Substitutions in a nanobody against a Rhodovulum response regulator

The starting design was a nanobody (VHH) modelled with its CDRs and part of its framework against a two-component response regulator from Rhodovulum sp. PH10. All structures and binding outcomes here were predicted computationally, not measured.

Target sequence: MARILVIDDDELVRTSLRVLLETEGHELVLVENGRAGLASAGATPFDLVICDVFMPEMDGFETIRALHRRHPSLPVLVMSGNRIERTGAPAPDFLRMAVDLGAVGSLRKPLQASEILAAVARCLAVRPGPAT

Starting nanobody: QVKLEESGGGLVQAGGSLRLSCAASERIFGDYMMAWFRQAPGAEREFVAVIRSTTGSIYYADSVKGRFTISRDNAKVTVYLQMNNLKREDTAVYFCAVLIFPRSGGYNDYYEYWGQGTQVTVSS

A model of the two together, with the target as the first chain:
């Protein structure tokens, strides 16, 4: 059982995550933007944040960065959209930028239940210690 | 399918400046973001800067903040990266990328296109 903060501007995504993760016995706080997410993370402790990177403007970018700076031991798992098409030179995933912002992993929409559960379990099983 | 072409790379002395350009092959309507990434030899590609098409909102990597400026041409799908006070660690291939969100207000689907890259070399 863990306390998980979900930050996503899409109500359908928030509802899908609530159903899936509450069924696994987790407690969820669901918010629709970065401001609400940062306020929640500052008010009560969480074990994991799941944050959408593609929110209006730069909200996802700013929120992930701020979570990492304000709460460096709080793992942040980012979500992105479904990539319909990718072309060009051999390229890393655009989501590579989330690592630079401080995220510990990523999920791609549409969210597959097994992928979500595995990613969440990995983040919760590895407790950050004083090790570098 | 959108094609991106970077230009403006080259050799410059430390402390110097360069301006990169990236042009899309066709107009893009709606919500998109254009970004610069870079990759030094033997390193993973890293984020540099991004600009959103709607309001022109911008985000920079900490390593370039205050030295680099991303901008766009309002009349066409072109993004620029003005790089000032260049350092040896800025040496890399610079890649332009665009993410296109085909549905207004929804970010659950996107197209991702990359350019071929342009070399920037900063000599000491």
């Amino acid at each position: 059982m863990a306390r998980i903060l979900v930050i996503d501007d899409d109500e359908l995504v928030r509802t899908s995550l609530r159903v899936l993760l509450e069924t696994e016995g987790h407690e969820l706080v669901l918010v629709e933007n970065g401001r609400a997410g940062l306020a929640s993370a500052g008010a009560t402790p969480f074990d994991l944040v799941i944050c959408d990177v593609f929110m209006p403007e730069m909200d996802g970018f700013e929120t992930i960065r701020a979570l990492h700076r304000r709460h460096p031991s709080l793992p942040v798992l980012v979500m992105s959209g479904n990539r319909i098409e990718r072309t060009g030179a051999p390229a890393p995933d655009f989501l590579r930028m989330a690592v630079d912002l401080g995220a510990v992993g990523s999920l791609r929409k549409p969210l597959q239940a097994s992928e979500i559960l595995a990613a969440v379990a990995r983040c919760l099983a590895v407790r950050p210690g004083p090790a570098t | 399918q959108v094609k991106l072409e970077e230009s403006g790379g080259g050799l410059v002395q430390a402390g110097g400046s360069l301006r990169l350009s990236c042009a899309a092959s066709e107009r893009i309507f709606g919500d998109y973001m254009m970004a610069w990434f870079r990759q030094a030899p033997g390193a993973e590609r890293e984020f540099v800067a991004v600009i959103r098409s709607t309001t022109g909102s911008i985000y920079y990597a900490d390593s370039v903040k205050g030295r680099f400026t991303i901008s766009r041409d309002n009349a066409k799908v072109t993004v620029y990266l003005q790089m000032n006070n260049l350092k040896r660690e800025d040496t890399a291939v610079y890649f332009c990328a665009v993410l296109i969100f085909p549905r207004s207000g929804g970010y659950n689907d996107y197209y991702e296109y990359w350019g071929q890259g342009t070399q920037v070399t900063v000599s000491s």

Numbering is sequential along each chain, not by an antibody scheme. The nanobody's Met33, Phe37, Phe47, Val50 and Leu99 covered a hydrophobic surface formed by target Phe54, Met58, Phe61, Phe94 and Met97. CDR2 hydrogen-bonded to target Glu57, while CDR3 ran along the target loop from Gly81 to Glu85. Every substitution was in the nanobody, and each step was compared with the baseline, the best design up to then.

Step 1, Tyr107Arg/Tyr111Leu in CDR3, ranked higher and became the baseline. Tyr107 had rested on target Phe54, Met55 and Pro56, whereas the arginine only grazed target Asp10. Leu111 kept the tyrosine's contacts with target Ile84 and Glu85, and binder Met33 reached target Met58. Arginine may suit the acidic surroundings, but these contacts do not clearly explain the gain.

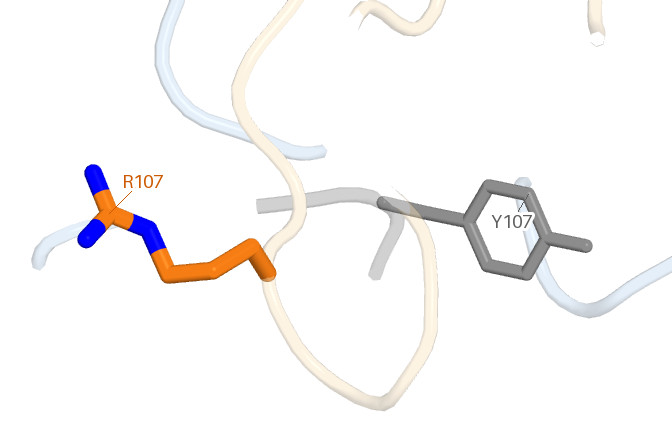
Tyr107Arg, with the old binder laid onto the new pose and no target residue near enough to draw; close-ups show old side chains in gray, new ones in orange and target residues in blue. These views use one predicted model apiece and draw its polar contacts as dashes; the text counts only contacts that most of the models share.

Step 2, Thr54Asn/Ser57Gly in CDR2, weakened predicted binding. Both original residues had hydrogen-bonded to target Glu57, and neither replacement held a lasting contact. Packing around target Met58 also thinned. Small hydroxyl side chains probably fit this carboxylate well.

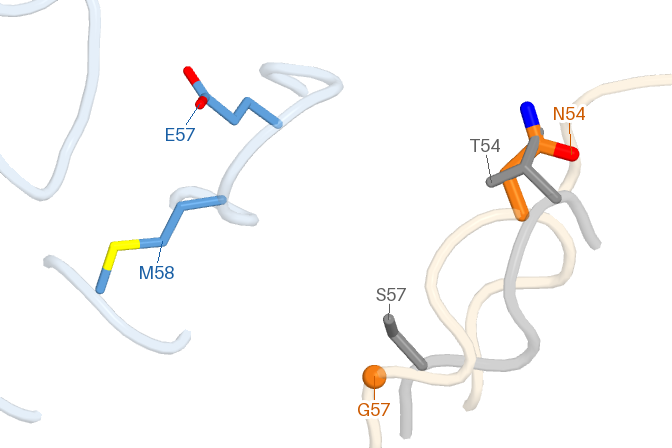
Ser57Gly and Thr54Asn with target Glu57 and Met58.

Step 3, Ser57Asp/Leu99Glu, ranked far lower, and the complex could not be modelled reliably. Ser57 had bonded to target Glu57, and Leu99 in CDR3 had lain against target Phe54 and Phe94. Placing one negative charge beside another, or burying one among aromatic rings, could each account for this.

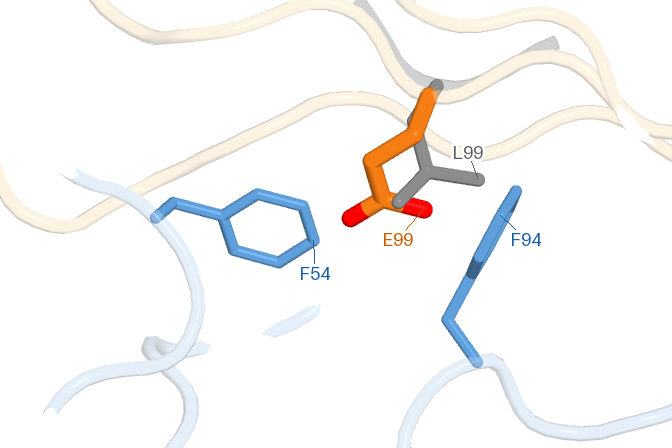
Leu99Glu with target Phe54 and Phe94.

Step 4, Met33Val/Thr55Tyr/Ile58Leu, underperformed heavily in silico, leaving the binding mode uncertain. Met33 in CDR1 had touched target Phe54, Met58 and Phe61. In CDR2, Thr55 had bonded to target Glu57, while Ile58 was peripheral. Valine may lack methionine's reach, and tyrosine may be too large for the threonine's place.

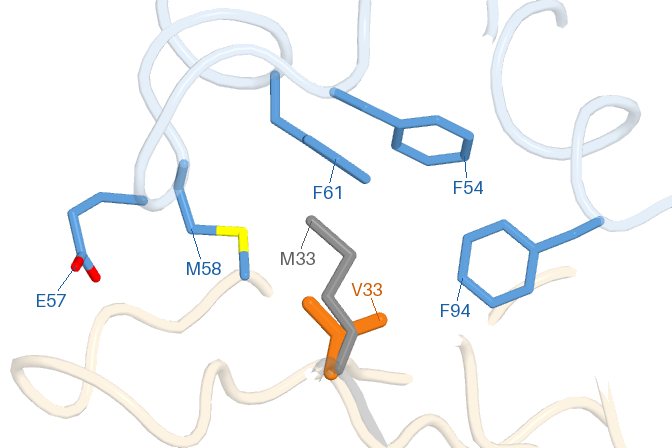
Met33Val laid onto the earlier pose, with target Phe54, Glu57, Met58, Phe61 and Phe94.

In step 5, Thr54Ile/Gly56Glu/Tyr110Phe, predicted binding was much weaker, with no dependable placement. The substitutions removed the Thr54 hydroxyl that had bonded to target Glu57 and added an acid nearby. Tyr110 in CDR3 had packed against target Phe54 and Gly81 to Arg83 and bonded to target Arg108. Phenylalanine keeps the ring but lacks the hydroxyl, another possible cost.

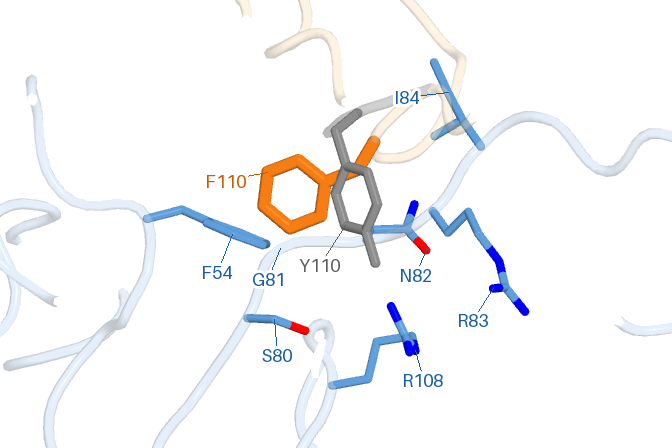
Tyr110Phe laid onto the earlier pose, with target Phe54, Ser80 to Ile84 and Arg108.

Step 6, Tyr59Glu/Ala97Trp/Leu111His, ranked far lower and yielded no trustworthy complex. Tyr59 in CDR2 had lain against target Phe61, Arg65 and Leu101, a largely nonpolar site ill suited to glutamate. Ala97 in CDR3 already touched target Phe94, so tryptophan probably lacked room. The effect of histidine beside target Ile84 and Glu85 could not be separated out.

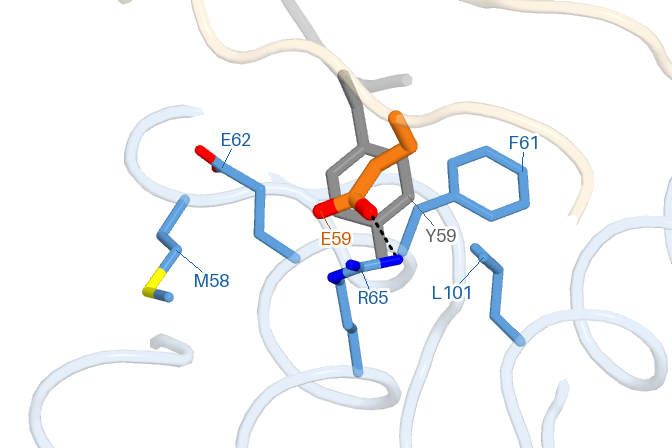
Tyr59Glu with target Met58, Phe61, Glu62, Arg65 and Leu101.

Step 7, Gly106Arg/Asp109Glu in CDR3, underperformed in silico. Gly106 had skimmed target Asp10, but the arginine found no lasting partner. Glu109 stayed against target Ile84 without the aspartate's hydrogen bond to target Asn82. Farther away, binder Thr54 and Thr55 lost their bonds to target Glu57, suggesting that the nanobody had shifted.

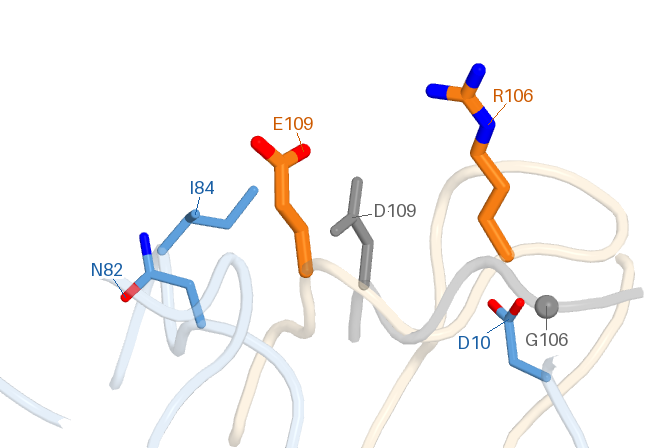
Asp109Glu and Gly106Arg with target Asp10, Asn82 and Ile84.

With step 8, Leu99Phe/Pro102Ile/Tyr113Arg, predicted binding became far weaker and the pose was unresolved. Phenylalanine may have crowded the leucine's space by target Phe54 and Phe94. Pro102 had made little contact but could have shaped CDR3. Tyr113 had bonded to target Glu85 and touched Thr87, and offering that acid an arginine did not rescue the combination.

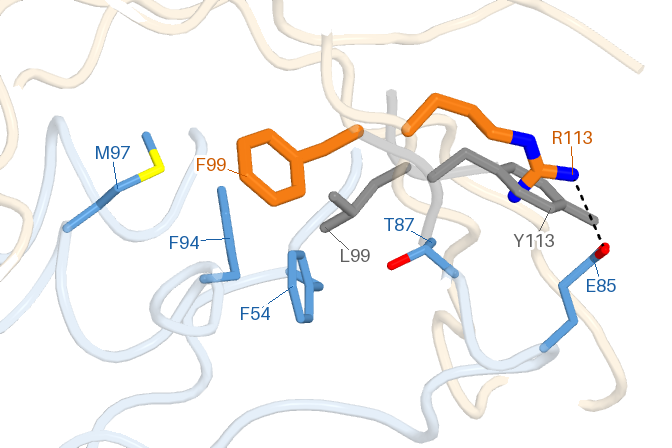
Tyr113Arg and Leu99Phe with target Phe54, Glu85, Thr87, Phe94 and Met97.

Step 9, Gly106Arg/Asn108Tyr/Asp109Glu, ranked much lower, without a credible pose. It differed from step 7 only by Asn108Tyr, which implicated the tyrosine in the further decline. Asn108 had bonded to target Asp10, touched target Lys109 and paired its backbone with target Asn82. A large ring probably did not fit that polar site.

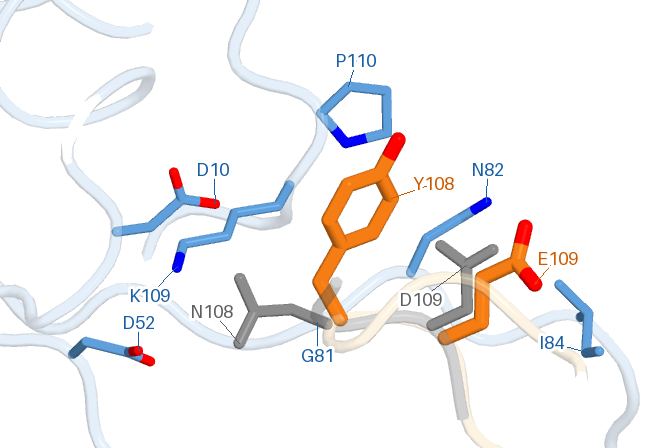
Asn108Tyr and Asp109Glu with nearby target residues, including Asp10, Asn82, Ile84 and Lys109.

Step 10, Asn108Leu/Asp109Phe/Leu111Ala, greatly underperformed in silico and could not be placed with confidence. Nonpolar side chains could not reproduce the bonds from Asn108 to target Asp10 or from Asp109 to target Asn82. Alanine also offered less surface to target Ile84 and Glu85.

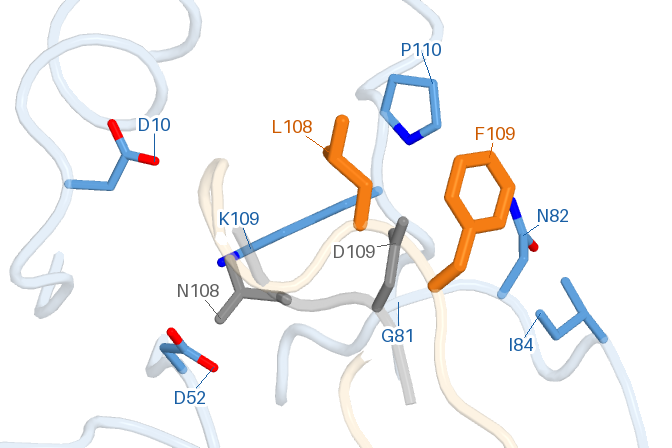
Asn108Leu and Asp109Phe with nearby target residues, including Asp10, Asn82, Ile84 and Lys109.

Step 11, Tyr59Phe/Asp109Glu/Leu111Lys, strongly outperformed the baseline in silico and replaced it. Phe59 gave up the tyrosine's hydrogen bond to target Arg65 but extended its packing to target Met58, Glu62 and Met97, perhaps settling better without a hydroxyl. Glu109 again lost the Asn82 bond, so that bond appeared dispensable. Lys111 stayed against target Ile84 and Glu85, where its charge may help, although no salt bridge appeared. Binder Arg52 and Arg107 gained bonds to the backbone of target Phe54. No one substitution could be credited.

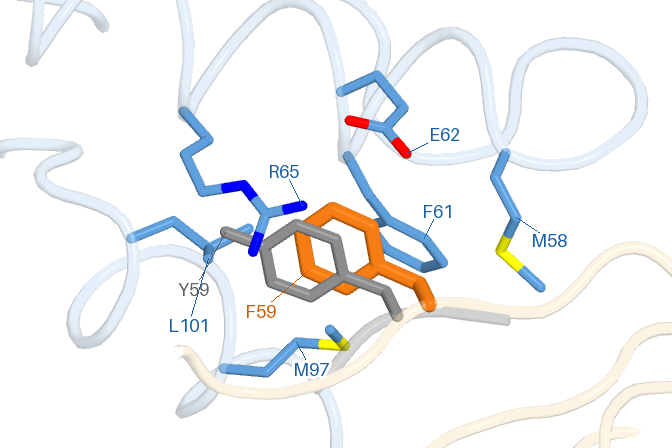
Tyr59Phe with target Met58, Phe61, Glu62, Arg65, Met97 and Leu101.

In step 12, Tyr110Gln/Glu112Trp in CDR3, predicted binding was much weaker, with no reliable arrangement. Glutamine removed the ring that had lain against target Phe54 and the Gly81 loop. Glu112 had formed salt bridges with target Arg83 and Arg86, which a bulky, neutral tryptophan could not replace.

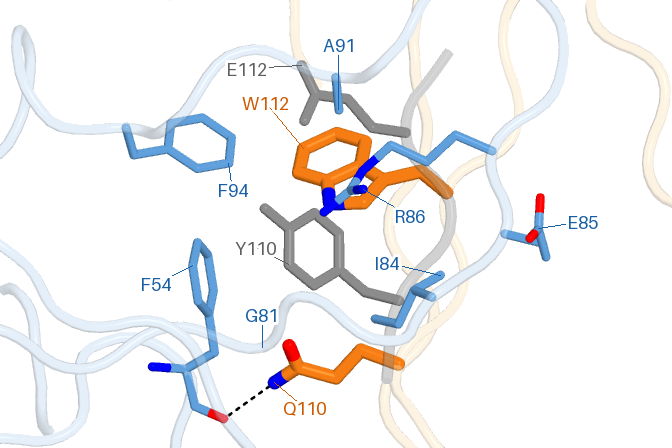
Tyr110Gln and Glu112Trp with nearby target residues, including Phe54, Gly81, Arg86 and Phe94.

Step 13, Ile51Tyr/Arg107His/Asn108Thr, ranked far lower. Arg107 had by then formed a salt bridge with target Asp9. Histidine lost this and the bond to the Phe54 backbone, bonding to target Asp52 instead. Thr108 kept the backbone pairing with target Asn82. Tyr51, at a marginal CDR2 position, held no contact, while neighboring Arg52 lost bonds to the backbone of target Phe54 and Glu57. The weakened hold of both arginine positions plausibly contributed.

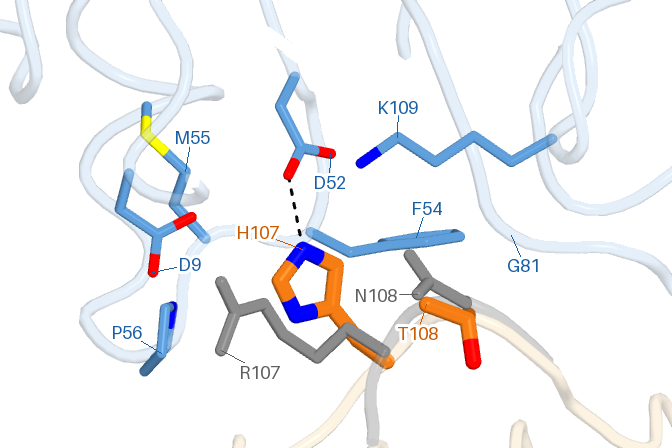
Arg107His and Asn108Thr with nearby target residues, including Asp9, Asp52, Phe54 and Pro56.

Step 14, Phe59Tyr/Asn108Tyr/Lys111Leu, underperformed by a wide margin in silico, with the pose in doubt. It restored the hydroxyl near target Phe61 and removed the positive charge beside target Glu85. Tyr59 and Leu111 had both belonged to a well-defined complex earlier, so suspicion again fell on the ring at binder position 108.

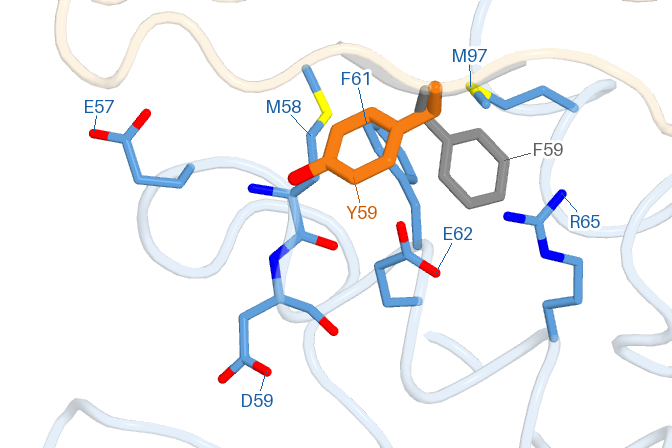
Phe59Tyr laid onto the earlier pose, with nearby target residues including Met58, Phe61, Arg65 and Met97.

Step 15, Met33Leu/Asn108Glu, made predicted binding far weaker and left no convincing complex. Branched leucine may fit less well than flexible methionine among target Phe54, Phe61 and Phe94. Asn108's remaining bond was through its backbone, but glutamate may have been repelled by target Asp10.

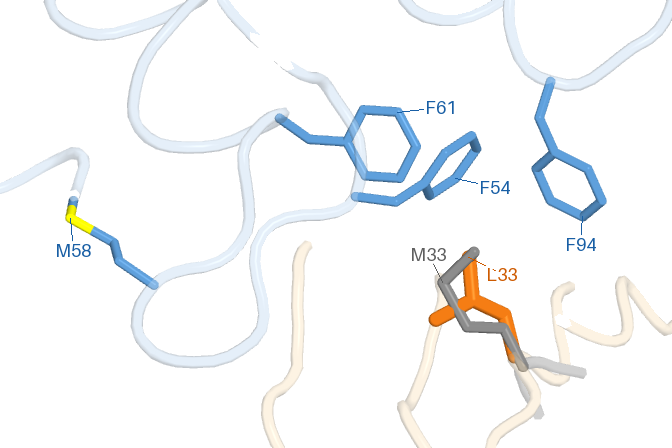
Met33Leu with target Phe54, Met58, Phe61 and Phe94.

The best design came from step 11. It carried Tyr59Phe/Tyr107Arg/Asp109Glu/Tyr111Lys relative to the start and ranked far higher, with a confidently modelled interface.

Final nanobody: QVKLEESGGGLVQAGGSLRLSCAASERIFGDYMMAWFRQAPGAEREFVAVIRSTTGSIFYADSVKGRFTISRDNAKVTVYLQMNNLKREDTAVYFCAVLIFPRSGGRNEYKEYWGQGTQVTVSS

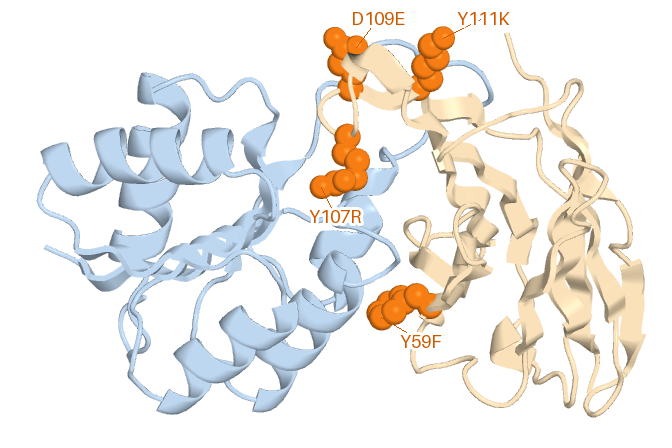
The final complex, with the target in pale blue, the binder in pale orange and the substituted side chains as orange spheres.

Because substitutions came in groups, preferences at single positions remain inferences. The predictions favored covering the target's hydrophobic surface with binder Met33, Phe59 and Leu99, supported by framework Phe37 and Phe47. They favored small hydroxyl residues at binder positions 54, 55 and 57 around target Glu57, with Arg52 and Arg107 holding the neighboring backbone and Arg107 also pairing with target Asp9. Along the target's Gly81 to Thr87 loop, they favored a compact Asn108, an aromatic Tyr110 and an acidic Glu112, while positions 109 and 111 accepted longer charged side chains. The changes to avoid, by these predictions, were acids near target Glu57 or on the hydrophobic surface, extra bulk at binder positions 97 and 99, and replacement of Asn108, especially by tyrosine.